A minibinder for a bacterial nucleotidyltransferase

The binder covered a surface of this bacterial nucleotidyltransferase made up of an exposed strand edge, the loops around it and short neighboring helices. It was a 91-residue minibinder that laid its third strand along that edge, with its first helix and second strand contacting the surroundings. All structures here were predicted, and every binding outcome was computed from their interfaces rather than measured.

Target sequence: MFQPDFLELLKLLNEEKVEYLIVGGYAVAAHGHPRFTRDLDIWVNPTIQNGKRIVSALDKFGFHSLGLKPGDFTQPDTAIQLGYPPLRVVFVTEMDGLTFKQSYPLRVEREEQNCPIYYIDLISLITNKKSTGREQDLEDAEFLSHMLEEN

Starting binder: RKIIERFEVEVEVDEDDPDLDEDIEDLNEDLEEIYEDVEDEEERERRMIRAIKRLARRLRRRRRGGGRRRRFLAKLLFDDDGRFQFLIIIR

Folding the sequences together gives this model.
Amino acid sequence: MFQPDFLELLKLLNEEKVEYLIVGGYAVAAHGHPRFTRDLDIWVNPTIQNGKRIVSALDKFGFHSLGLKPGDFTQPDTAIQLGYPPLRVVFVTEMDGLTFKQSYPLRVEREEQNCPIYYIDLISLITNKKSTGREQDLEDAEFLSHMLEEN
Amino acid sequence: RKIIERFEVEVEVDEDDPDLDEDIEDLNEDLEEIYEDVEDEEERERRMIRAIKRLARRLRRRRRGGGRRRRFLAKLLFDDDGRFQFLIIIR
Repeated sequence: MFQPDFLELLKLLNEEKVEYLIVGGYAVAAHGHPRFTRDLDIWVNPTIQNGKRIVSALDKFGFHSLGLKPGDFTQPDTAIQLGYPPLRVVFVTEMDGLTFKQSYPLRVEREEQNCPIYYIDLISLITNKKSTGREQDLEDAEFLSHMLEEN
Repeated sequence: RKIIERFEVEVEVDEDDPDLDEDIEDLNEDLEEIYEDVEDEEERERRMIRAIKRLARRLRRRRRGGGRRRRFLAKLLFDDDGRFQFLIIIR
């Protein structure tokens, strides 16, 4: 279940035809590993055209004064965090172990309150979690691997 | 939505700073505690700015130089609903 501000942002991303994948804790939960998370992590296609679409969506959402430009979403290894606890949105341009071009066609669609939302697929998520090397991510990878075997 | 910037800082960090991610998460936790625990809006803002400045000073002191650099940009902003927004860009 998404907070209203998150859902409003996601609707705008869809309206502007932004190419994105939900990753992180929301994706882990969507694939059957319940966990508390306050961050909405969004992996974006790091192209200038997609960056223009993201900026347009953020402008419509009301974030024009943040000074974000299309090029900010094309830089390698970039994280852009908006908001502050308990509600955070994080855009990322890279995911360890993956490329957007290979993962995007595998996206999983879920409908939330009449809004389609696009998630990273389970196999790509496991690959990413194994690639980061962090203990929590490795624990997530192990749990998610069991979900893959049961499906 | 109308956004008003209250505070901004930019610091160069080493591309491979091994503690950056943890430090950012620690800052986010501190800001959450301040937001939840401090009722007075002016005191809340003051403590949030102080926490951000403390991280910025730590990053400046820890930078070794000589290699590739990333920029850490932090902004504290305020929306029409009176909620604080916190922007971080790392690139």

Each variant was made from the reference, meaning the best design so far, and compared with it. Substitutions were always in the binder.

The first variant changed Leu87 to Ser in the third strand, where the leucine rested against target Leu82. The modelled interface deteriorated. No reliable bound arrangement emerged, probably because a small polar side chain could not replace a hydrophobic contact beside the paired strands.

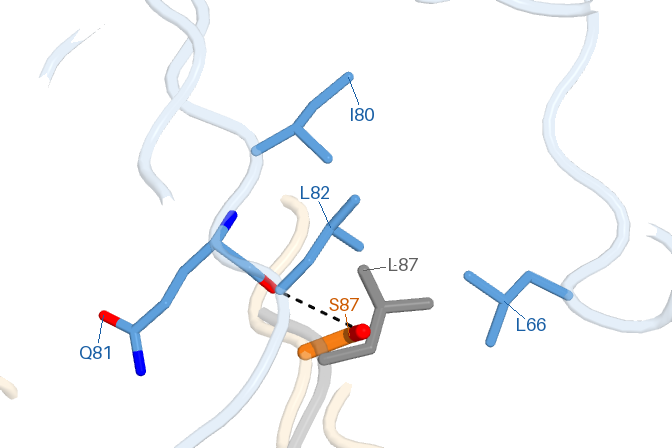
Leu87 to Ser near target Leu66, Ile80, Gln81 and Leu82, with the old side chain gray, the new one orange and target residues blue. Throughout, dashed lines are the polar contacts of just the one model drawn; the text follows the consensus of the predictions, so the two can differ.

The next variant combined Asn28 to Asp, Leu77 to Trp and Ile88 to Val. Asn28, in the first helix, had hydrogen-bonded to target Gln81 and touched target Arg88. Leu77, in the second strand, had contacted target Leu66, while Ile88 had lain against target Gln81 and paired with its backbone. The combination came out behind in the prediction. Its placement was uncertain, and no single substitution could be blamed.

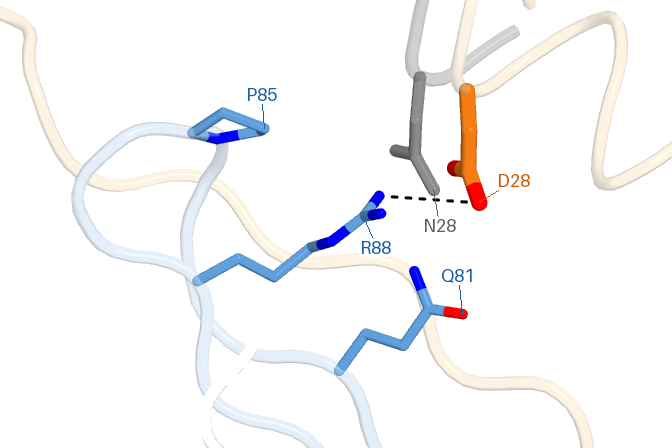
Asn28 to Asp, with target Gln81, Pro85 and Arg88.

Tyr35 to Lys replaced a first-helix ring that leaned on target Tyr84. This was predicted to impair binding, and the binder had no dependable position. A flexible, positively charged side chain may have suited this spot poorly.

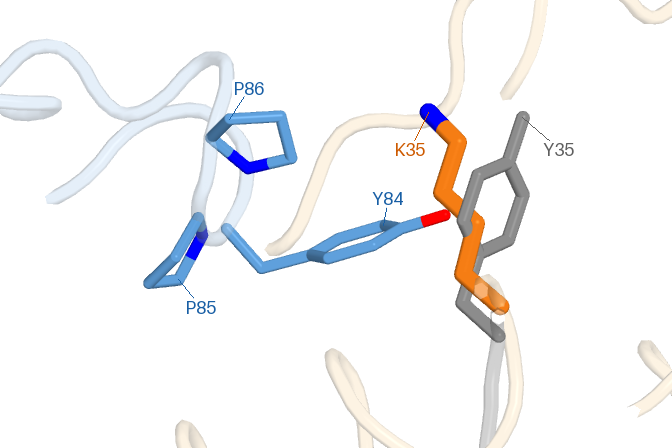
Tyr35 to Lys, with target Tyr84, Pro85 and Pro86.

Asn28 to Asp was then joined by Glu36 to Leu and Arg91 to Tyr. Asn28 had its contacts with target Gln81 and Arg88, Glu36 had no lasting partner, and the terminal Arg91 formed a salt bridge with target Asp72. Predicted affinity was essentially unchanged. Asp28 kept the hydrogen bond and gained a salt bridge with target Arg88, but sat near the like charge of target Asp39. Tyr91 contacted target Ala79 and Gln81, and Leu36 stayed unengaged. The binder shifted and its strand pairing slipped, so gains and losses may have cancelled.

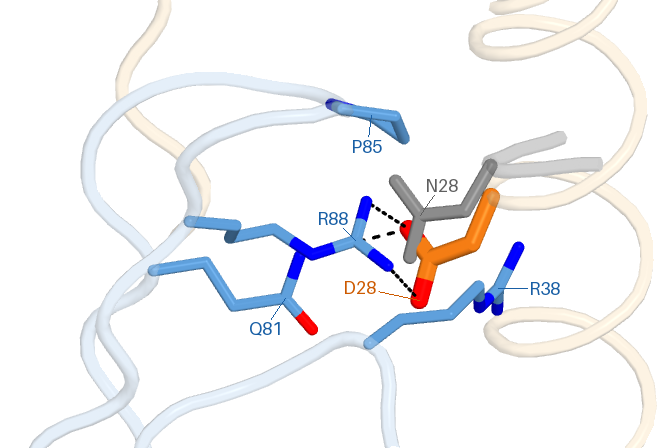
Asn28 to Asp, with target Arg38, Gln81, Pro85 and Arg88.

Arg70 to Met altered a second-strand residue that held target Asp77 through a salt bridge and a hydrogen bond to its backbone. The variant came out level in the prediction. Methionine found no steady partner, suggesting that the charge pair had contributed little, as is common where water competes for such contacts.

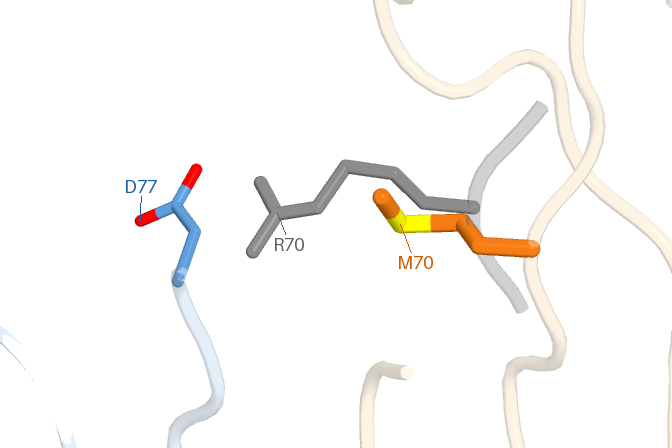
Arg70 to Met, with target Asp77.

Leu77 to Phe enlarged the side chain touching target Leu66. The change was computed to be neutral. Phenylalanine kept that contact, and binder Ile3 reached target Ser65. Either hydrophobic residue apparently served at position 77.

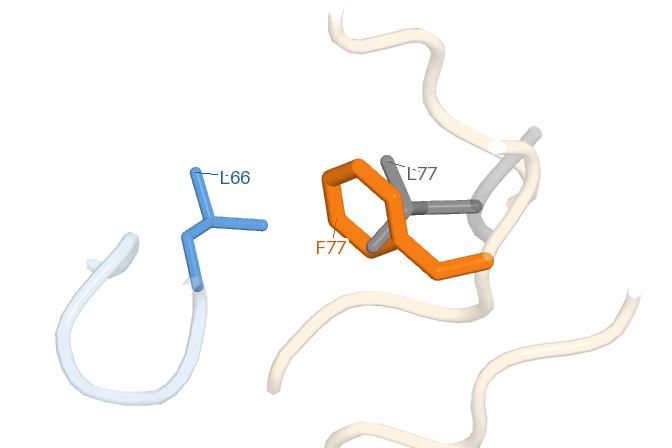
Leu77 to Phe, with target Leu66.

Lys75 to Leu changed a second-strand side chain that hydrogen-bonded to the backbone of target Leu66. Predicted affinity decreased sharply, and the binder could not be placed with confidence. Leucine cannot donate a side-chain hydrogen bond, so a useful anchor was probably lost.

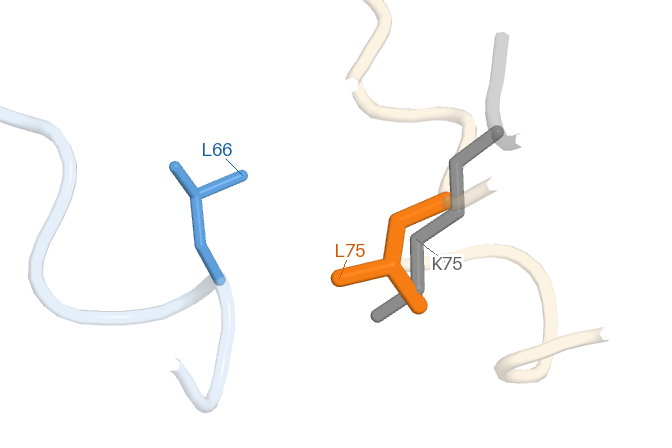
Lys75 to Leu, with target Leu66.

Asn28 to Glu, made alone, put a longer, acidic residue at the contact with target Gln81 and Arg88. This was computed to be unfavorable, with no trustworthy bound arrangement. Although the nearby arginine offered an opposite charge, the extra length or the proximity of target Asp39 may have outweighed it.

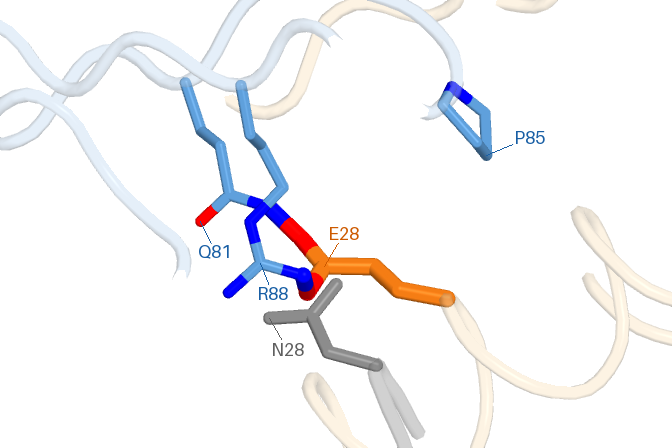
Asn28 to Glu, with target Gln81, Pro85 and Arg88.

Ile88 to Leu reshaped the third-strand residue that touched target Gln81 and paired with its backbone. The modelled interface improved, and this variant became the reference. Leucine kept both interactions. Elsewhere, binder Arg83 engaged target Tyr84, Ile3 touched target Ser65, and Glu25 no longer lay close to target Asp39. Moving the side-chain branch may have let the binder settle better, though the local contacts did not explain the gain.

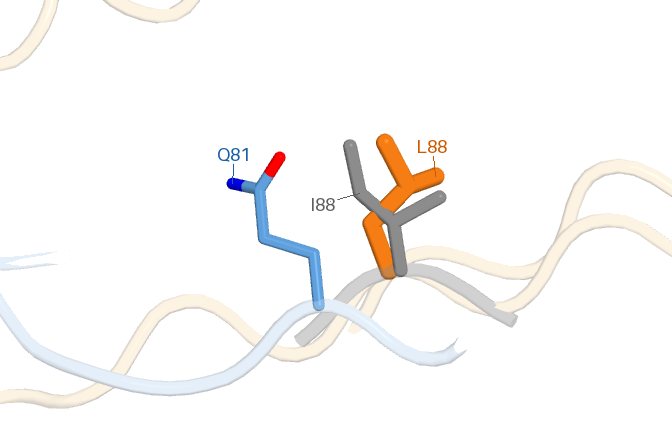
Ile88 to Leu, with target Gln81.

Ile90 to Arg introduced a charge where the binder's backbone paired with target Ala79. The variant fell far behind in the prediction and lacked a credible placement. Losing a branched hydrophobic residue, a type that favors strands, may have destabilized this end of the pairing.

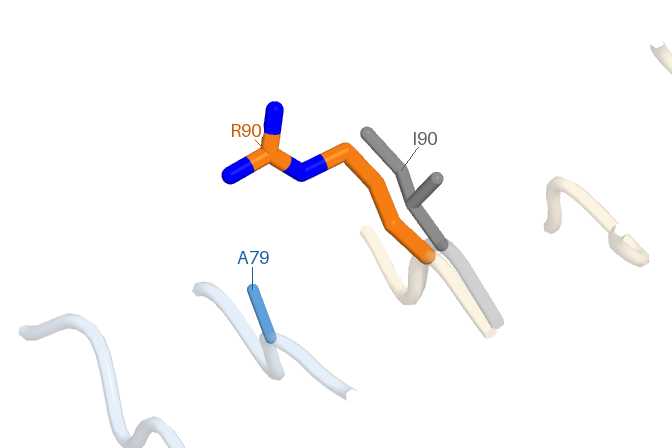
Ile90 to Arg, with target Ala79.

Ile90 to Val shortened the same residue opposite target Ala79. Predicted affinity held steady, and the reference stayed. The backbone hydrogen bond survived, although binder Arg83 lost its hydrogen bond to target Tyr84. Together, these results suggested that a strand-forming, nonpolar character mattered more here than exact size.

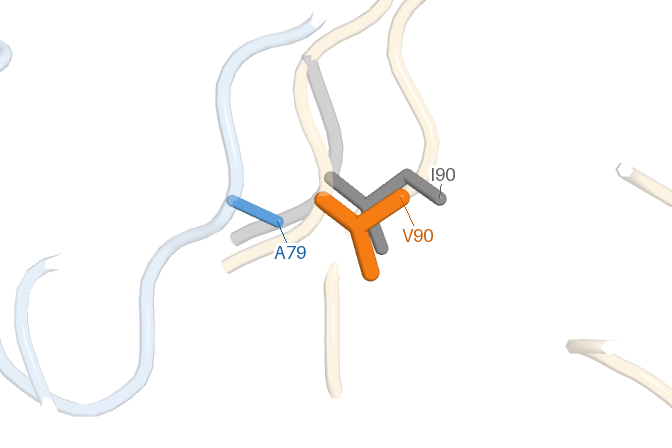
Ile90 to Val, with target Ala79.

Another variant brought together Lys2 to Arg, Asn28 to Ser and Tyr35 to Glu. Loop residue Lys2 had no persistent contact, Asn28 met target Gln81 and Arg88, and Tyr35 by now rested on target Pro85. The set was predicted to improve binding greatly, and all three were carried forward. Arg2 remained free, Ser28 preserved the asparagine's contacts, and Glu35 lay against target Tyr84 and hydrogen-bonded to it. Binder Leu31 also reached that tyrosine, while Arg83 left it. A smaller residue at 28 and a hydrogen-bond acceptor at 35 may have seated the helix better, but their effects were not separated.

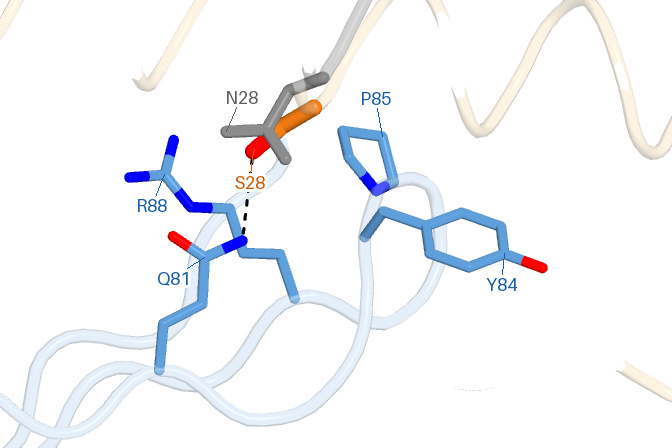
Asn28 to Ser, with target Gln81, Tyr84, Pro85 and Arg88.

Glu32 to Gln, Asp79 to Tyr and Ile90 to Val followed together. Helical Glu32 had formed a salt bridge with target Arg38 and touched target Pro85 and Pro86. Asp79, in the second strand, had no regular partner, and Ile90 paired with target Ala79. Predicted affinity increased, making this the reference. Gln32 gave up the salt bridge but kept the prolines and added target Tyr84, Tyr79 grazed target Ser65, and Val90 maintained the pairing. Binder Lys75 regained its bond to the target Leu66 backbone, and Gln85 bonded to that of target Gly62. Since valine alone had been neutral, the other substitutions were likelier contributors.

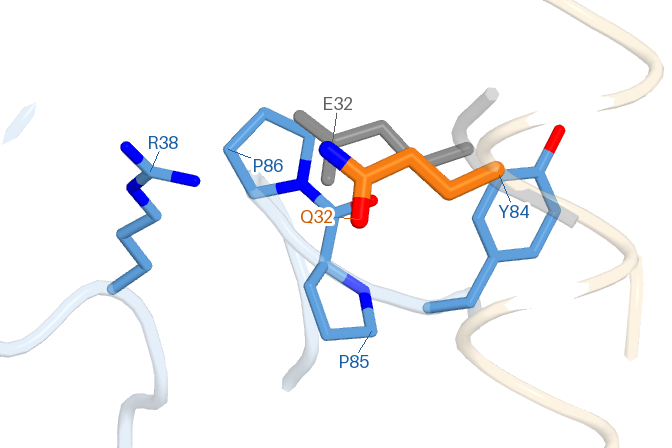
Glu32 to Gln, with target Arg38, Tyr84, Pro85 and Pro86.

Phe84 to Val replaced a third-strand ring that pressed against target Tyr84. It came out ahead in the prediction and was kept. Valine only brushed the tyrosine, and binder Gln32 lost contact with it too. Reduced contact did not account for the gain, though relief of crowding or valine's preference for strands might have.

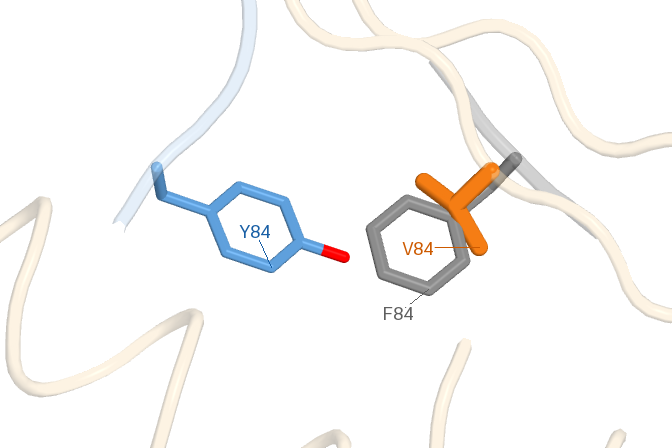
Phe84 to Val, with target Tyr84.

Asp21 to Glu, Ser28 to Asp and Leu31 to Val all lay in the first helix. Asp21 had no stable contact, Ser28 hydrogen-bonded to target Gln81 and Arg88, and Leu31 touched target Tyr84. The modelled interface deteriorated markedly. Glu21 and Asp28 formed salt bridges with target Arg134 and Arg88 respectively, and Val31 still met the tyrosine. However, the serine's hydrogen bond to target Gln81 disappeared, as did the one from binder Glu35 to target Tyr84. These losses, or valine's poor fit to helices, may have outweighed the new charge pairs.

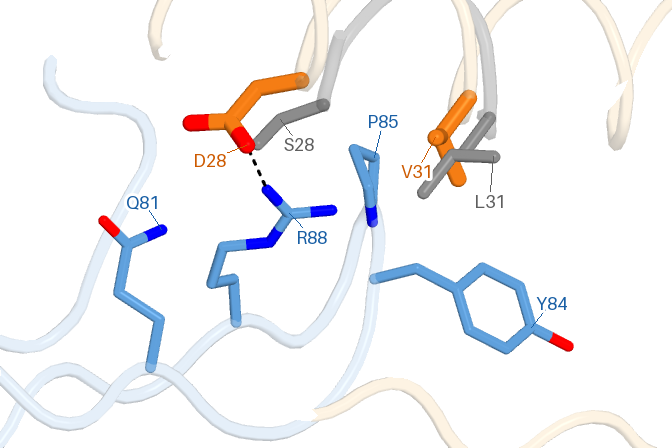
Ser28 to Asp and Leu31 to Val, with target Gln81, Tyr84, Pro85 and Arg88.

Ile89 to Val trimmed the third-strand side chain lying against target Ile80. The computed outcome scarcely changed, so the reference was retained. Valine made the same contact, suggesting that the extra carbon was dispensable.

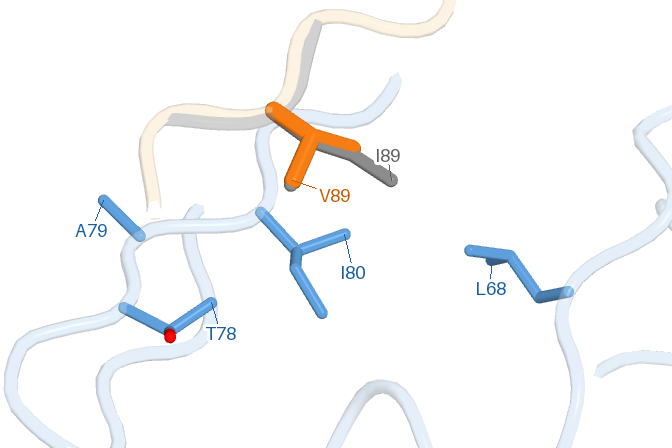
Ile89 to Val, with target Leu68, Thr78, Ala79 and Ile80.

The best design overall was therefore the Phe84 to Val variant, which also carried Arg2, Ser28, Gln32, Glu35, Tyr79, Leu88 and Val90. It came out far ahead of the starting binder, with a confidently predicted interface.

Final binder: RRIIERFEVEVEVDEDDPDLDEDIEDLSEDLQEIEEDVEDEEERERRMIRAIKRLARRLRRRRRGGGRRRRFLAKLLFYDDGRVQFLLIVR

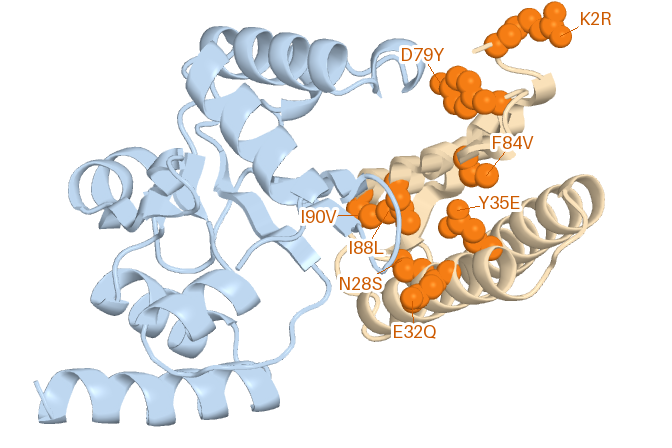
The whole final complex, with the target pale blue, the binder pale orange and side chains that differ from the start as orange spheres.

The predictions favored a binder whose positions 86, 88 and 90 paired backbone to backbone with target Gly83, Gln81 and Ala79. That strand did best with nonpolar side chains: leucine at 87 and 88, isoleucine or valine at 89 and 90, and valine rather than phenylalanine at 84. Beside it, target Leu66 was well served by lysine at 75, bonding to its backbone, and by leucine or phenylalanine at 77. On the helix, the favored combination was a small polar serine at 28 facing target Gln81 and Arg88, with Leu31, Gln32 and Glu35 around the target loop from Tyr84 to Pro86, although these were never tested individually.

The predictions argued against serine at 87, arginine at 90, leucine at 75, lysine at 35 and glutamate at 28, and no variant with aspartate at 28 came out ahead. Added salt bridges were no guarantee of higher predicted affinity, and the bridge to target Asp77 appeared expendable. Preserving the strand pairing, its hydrophobic neighbors and well-placed hydrogen bonds seemed to matter more.